The starting design is a nanobody set against a LytTR family transcriptional regulator from Paenibacillus, possibly just one domain of that protein. Every structure and outcome here comes from computer prediction, and none is a laboratory measurement.

Target: MVVSIIGENGLVLVKIQDIHFIECDKRKKNVLFHTSNESYHFKGTLSYWIDVLNQQGFKFKLCDRTAAVNMDNITFLDPVFSRACFEDNVGPDTKWCNMSRPKYEAIIEQFNLQNRQIQPGFN

Starting nanobody: EVQLVESGGGLVQTGGSLRLSCTASGSISSFSRMGWYRQVPGTQYELVAGISSDGQTRYEDSVKGRFTISRDNAKNTLYLQMNSLKPEDTGMYYCAGTYRNSHKLSWGQGTQVTVSS

Residues are numbered sequentially along each chain, not by an antibody scheme. The nanobody binds in the model through both its loops and its framework. Its Arg33, Tyr37, Leu47 and Leu105 surround the target's Phe81, and its Tyr45 and Trp107 lie against the target's Gly91 and Pro92. In CDR2, Arg58 rests on the target's Pro79 and Val80 and forms a salt bridge with the target's Glu105. In CDR3, His103 pairs backbone to backbone with the target's Trp96. Each step modifies the best design so far and is compared with it.

What happens with R33M/L105F, in CDR1 and CDR3?

Prediction: The design ranks about the same, so the start is retained. Met33 still lies against the target's Phe81 but cannot supply arginine's hydrogen bond to its backbone. Phe105 covers the target's Phe81 and Arg83, as leucine does. The binder's Tyr37 loses touch with the target's Asp78 and Phe81. The site seems to tolerate these hydrophobic side chains without rewarding them.

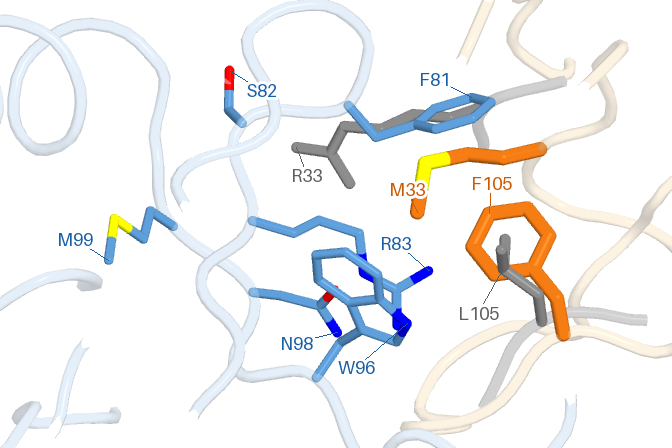
R33M/L105F near the target's Phe81, Arg83 and Trp96, with old side chains in gray, new ones in orange and target residues in blue. The close-ups each come from a single predicted structure, whose polar contacts are dashed; the description keeps to bonds found in a majority of the models.

How does R33V/L105I fare at the same positions?

Prediction: It ranks lower and is dropped. The model cannot place the nanobody reliably, so there are no new contacts to read. Valine and isoleucine both branch close to the backbone and may fit poorly around the target's Phe81, though either could be responsible.

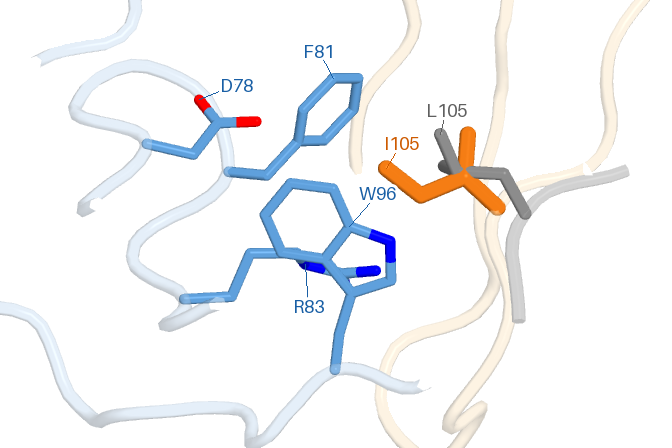
L105I with the target's Asp78, Phe81, Arg83 and Trp96.

What is the effect of G35S/H103V, in CDR1 and CDR3?

Prediction: Predicted binding is reduced, and the pair is discarded. Again the binding position is uncertain. In the starting design, Gly35 just grazes the target's Phe81, while His103 leans on the target's Phe21 and hydrogen-bonds to Glu23. Valine cannot make that side-chain bond, and serine may crowd the space glycine leaves.

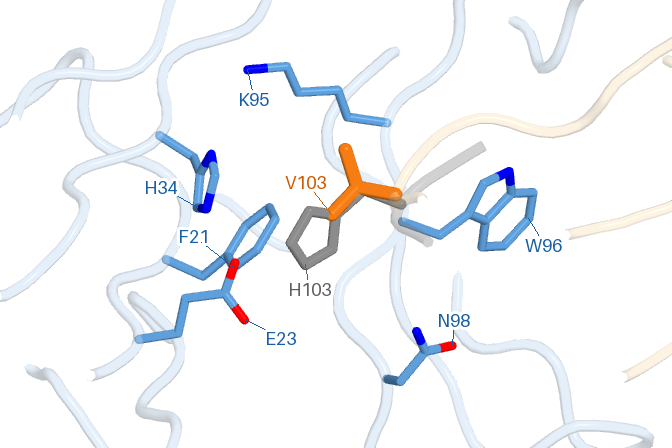
H103V among the target's Phe21, Glu23, His34 and Trp96.

What comes of R58K/R100K, which exchanges arginine for lysine in CDR2 and CDR3?

Prediction: Predicted binding is essentially unchanged, and the start stays. Lys58 keeps contact with the target's Val80 but gives up the hydrogen bond to Pro79 and the salt bridge to Glu105. It also no longer sits near the target's like-charged Arg101. The backbone of Lys100 bonds to the target's Asn98, where Arg100 has no lasting contact, and the binder's Thr98 now meets Phe81. Gains and losses may cancel.

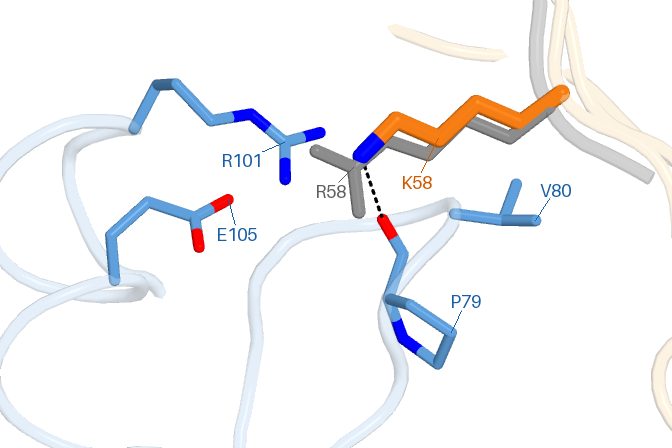
R58K beside the target's Pro79, Val80, Arg101 and Glu105.

Where does R33Q/K104H, in CDR1 and CDR3, land?

Prediction: It ranks higher and becomes the best design so far. Gln33 preserves arginine's contact and backbone hydrogen bond with the target's Phe81. His104 touches the target's Lys95 as well as Asp93, which lysine already reaches. Elsewhere, the binder's Thr98 gains a hydrogen bond to the target's Arg83, and its Gln44 loses one to Asp88. Both substitutions remove positive charge near the target's Arg83 and Lys95, a plausible benefit that cannot be assigned to either alone.

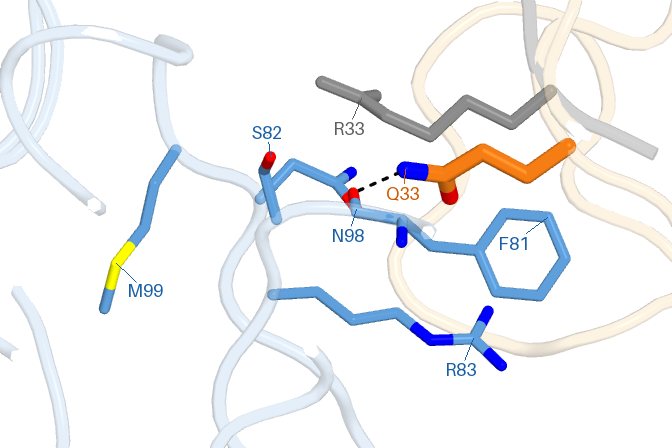
R33Q next to the target's Phe81, Ser82 and Arg83.

How does the design respond to G50D/R58L, both in CDR2?

Prediction: This step is predicted to diminish binding and is not kept. Gly50 only brushes the target's Val80 and Phe81. Aspartate presses against them, bringing a negative charge to a hydrophobic patch and close to the target's Asp78, which is probably unfavorable. Leu58 holds Val80 but loses Pro79, and the bond from the binder's Thr98 to Arg83 disappears.

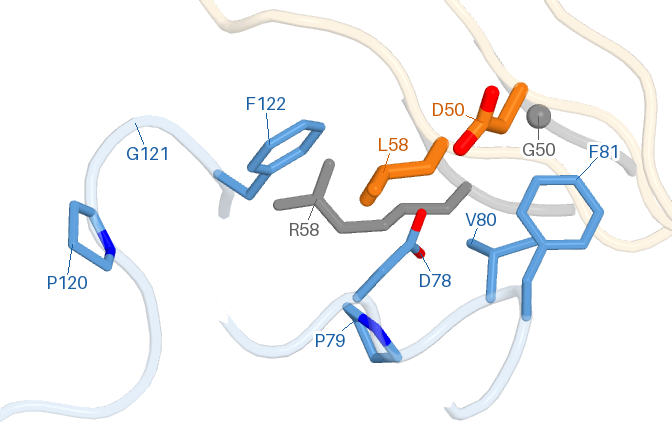
G50D/R58L with the target's Asp78, Pro79, Val80 and Phe81.

What does Q56I/T98Q do, in CDR2 and CDR3?

Prediction: The ranking holds about level, so neither substitution is adopted. Binder position 56 makes no consistent contact as either glutamine or isoleucine. The binder's Gln98 bonds to the target's Asn98, whereas threonine bonds to Arg83, apparently an even trade.

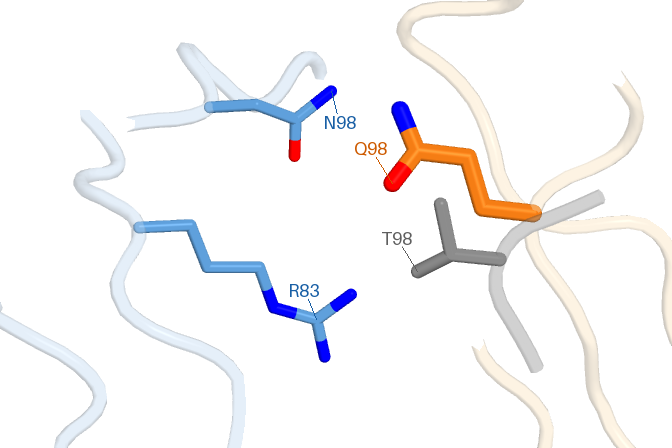
T98Q near the target's Arg83 and Asn98.

What follows from H104D/L105N, at neighboring CDR3 positions?

Prediction: Predicted binding is sharply reduced, and the pair is rejected. No dependable arrangement of the complex emerges. Before the change, His104 lies against the target's Asp93 and Lys95, and Leu105 against Arg83. Asp104 might be repelled by Asp93, and Asn105 would replace leucine's hydrophobic contact without offering Arg83 an opposite charge. Both explanations are conjecture.

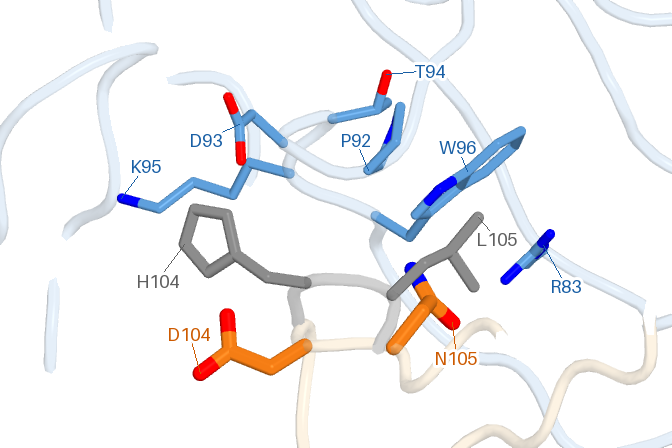
H104D/L105N with the target's Arg83, Asp93, Lys95 and Trp96.

How does N101H/H103V, also in CDR3, compare?

Prediction: It ranks lower and is set aside. His101 reaches the target's Lys26 with a hydrogen bond, where asparagine merely skims Asn98, and His104 gains a bond to the backbone of the target's Asp93. Val103 keeps the backbone pairing with Trp96 and touches Phe21 and Lys95, but histidine's bond to Glu23 and its additional bond to Trp96 are gone. Both designs with Val103 rank lower, suggesting that these polar interactions matter.

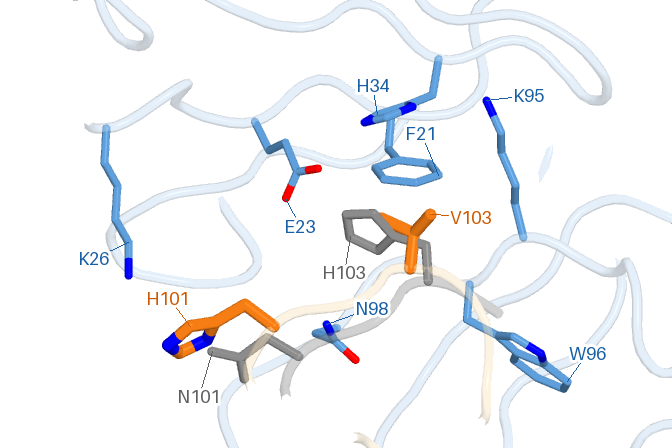
N101H/H103V with the target's Phe21, Glu23, Lys26 and Trp96.

What is the outcome of T98V/L105D, within the same loop?

Prediction: The pair is predicted to boost binding greatly and is carried forward. The binder's Val98 trades threonine's hydrogen bond to the target's Arg83 for hydrophobic contact with Phe81. Asp105 forms a salt bridge with Arg83, which leucine only rests against. The changes look complementary, giving the aromatic ring a nonpolar neighbor and the arginine an opposite charge, but their separate contributions are unknown.

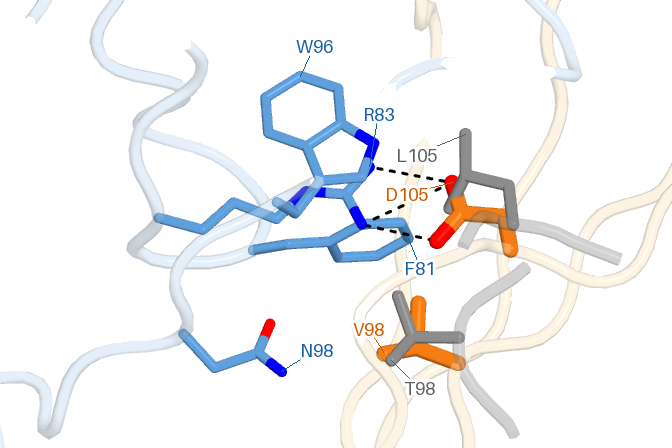
T98V/L105D beside the target's Phe81, Arg83 and Trp96.

What happens with Q33I/H104R, in CDR1 and CDR3?

Prediction: Predicted binding is reduced, so Gln33 and His104 remain. Ile33 touches the target's Val80 in addition to Phe81, but has no polar group to offer a nearby backbone. Arg104 hydrogen-bonds to the backbones of the target's Ser36 and Asp93, yet returns a positive charge to the vicinity of Lys95. That repulsion may outweigh the new bonds.

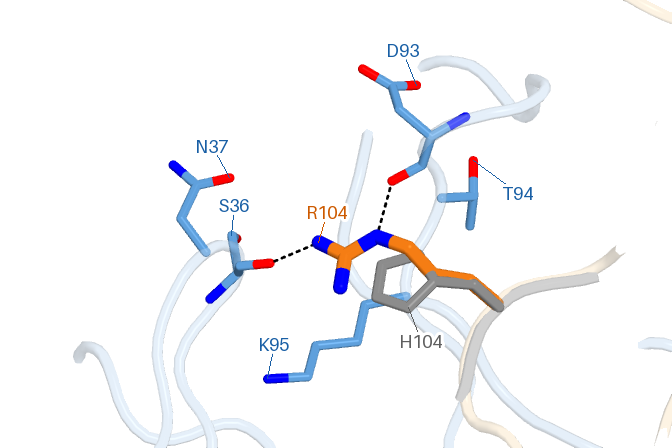
H104R near the target's Ser36, Asp93 and Lys95.

Does Y99E/N101G, in CDR3, make a difference?

Prediction: Predicted binding is improved, and this becomes the best design so far. Neither binder position has a persistent contact with the target before or after, so the contacts do not explain the gain. Glycine's flexibility or glutamate's negative charge could help indirectly.

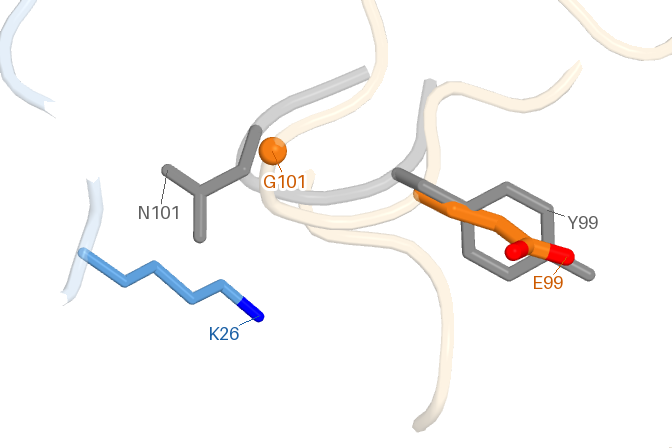
Y99E/N101G with the target's Lys26.

How does R58Q/H103M, in CDR2 and CDR3, turn out?

Prediction: It ranks far lower and is dropped. Gln58 keeps the target's Val80 but loses arginine's contact with the target's Arg101, along with the nearness of like charges. Met103 touches the target's Phe21, His34 and Lys95 and still pairs with the Trp96 backbone. Like valine, however, it lacks histidine's other hydrogen bonds, and extra hydrophobic contact seems a poor replacement. The binder also loses Gln33's bond to Phe81 and Tyr45's contact with Val90.

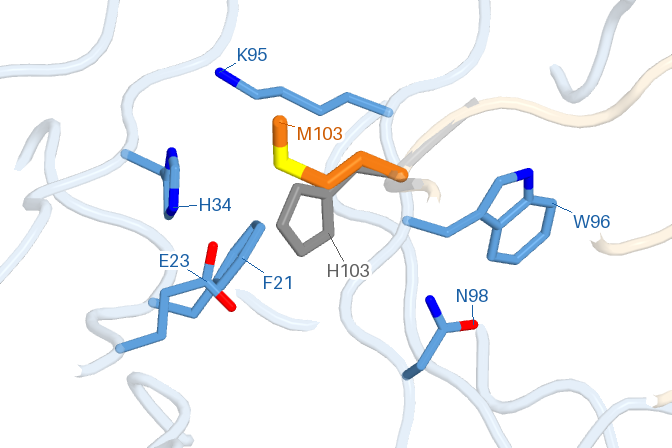
H103M among the target's Phe21, Glu23, His34, Lys95 and Trp96.

What results from Y59F/D105Y, in CDR2 and CDR3?

Prediction: Predicted binding is greatly reduced, and the pair is not kept. Tyr59 scarcely meets the target's Val80, and Phe59 has no regular contact. Tyr105 hydrogen-bonds to the target's Arg83 and lies against it and Trp96, but cannot form a salt bridge. The binder's His103 gains contact with Glu23, while its Val98 leaves Phe81. With position 59 so peripheral, the change at 105 is the likelier cause.

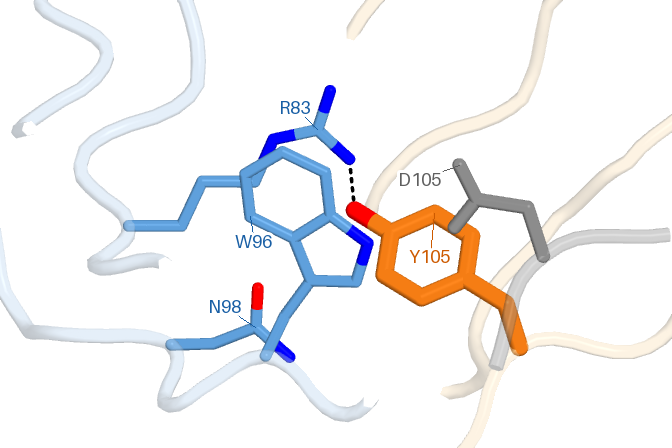
D105Y with the target's Arg83, Trp96 and Asn98.

What is the effect of R58G/D105T, in the same loops?

Prediction: This step is predicted to diminish binding substantially and is discarded. Gly58 has no side chain to reach the target's Arg101 and hardly contacts Val80. Thr105 replaces the salt bridge with neutral hydrogen bonds to the target's Arg83 and Trp96. The binder's Tyr45 also slips off Val90 and Pro92. Lost charge pairing and lost contact may both contribute.

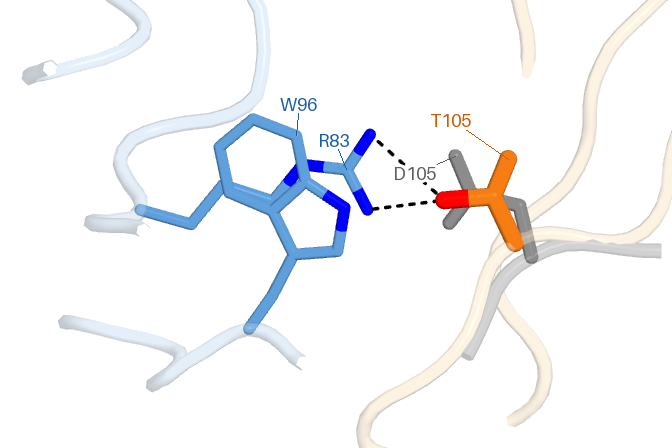
D105T beside the target's Arg83 and Trp96.

How does S102V/D105E, in CDR3, fare?

Prediction: It ranks much lower, leaving the best design so far in place. Glu105 preserves the salt bridge with the target's Arg83, so charge alone does not secure the result. Val102 loses the backbone hydrogen bond that serine makes to the target's Asn98. The binder's His103 gains contact with Glu23, but its Val98 leaves Phe81 and its Arg58 leaves the target's Arg101. The longer acid, the branched valine or both may shift the loop.

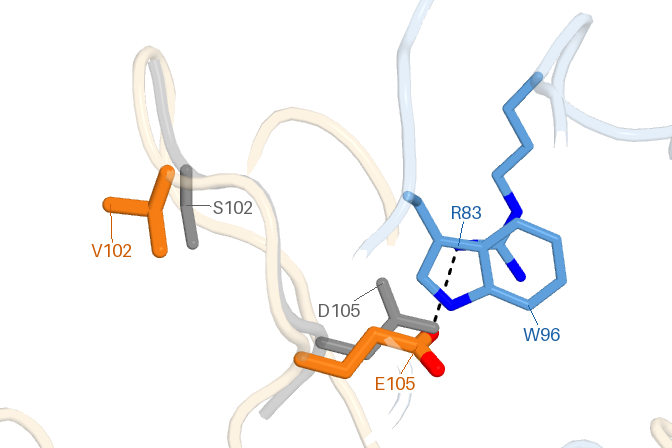
S102V/D105E near the target's Arg83 and Trp96.

The best design overall carries R33Q/T98V/Y99E/N101G/K104H/L105D. It ranks far higher than the start, and its interface is predicted with confidence.

Final nanobody: EVQLVESGGGLVQTGGSLRLSCTASGSISSFSQMGWYRQVPGTQYELVAGISSDGQTRYEDSVKGRFTISRDNAKNTLYLQMNSLKPEDTGMYYCAGVERGSHHDSWGQGTQVTVSS

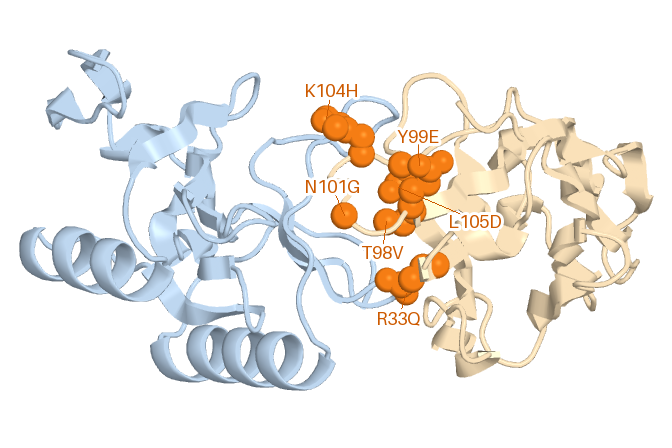
The whole final complex, with the target in pale blue, the nanobody in pale orange and side chains that differ from the start as orange spheres.

Because substitutions come in pairs, the preferences at single positions are inferences. The predictions favor a binder that surrounds the target's Val80 and Phe81 with uncharged side chains, here Leu47, Val98 and Gln33, the last also bonding to the Phe81 backbone. The binder's Tyr45 and Trp107 cover the target's loop from Val90 to Pro92, and its Tyr37 bonds to Arg83. Position 58 favors a long basic side chain over Val80.

In CDR3, the predictions favor a short acid at 105 for the target's Arg83, histidine at 104 beside Lys95, histidine at 103 for Glu23 and Trp96, and serine at 102 with its backbone bonded to Asn98. Glu99 and Gly101 are favored together without a direct contact. The changes to avoid are a hydrophobic replacement for His103, an acid at 50 near the target's Asp78, arginine or aspartate at 104, and replacing Asp105, since even the design with glutamate there ranks much lower.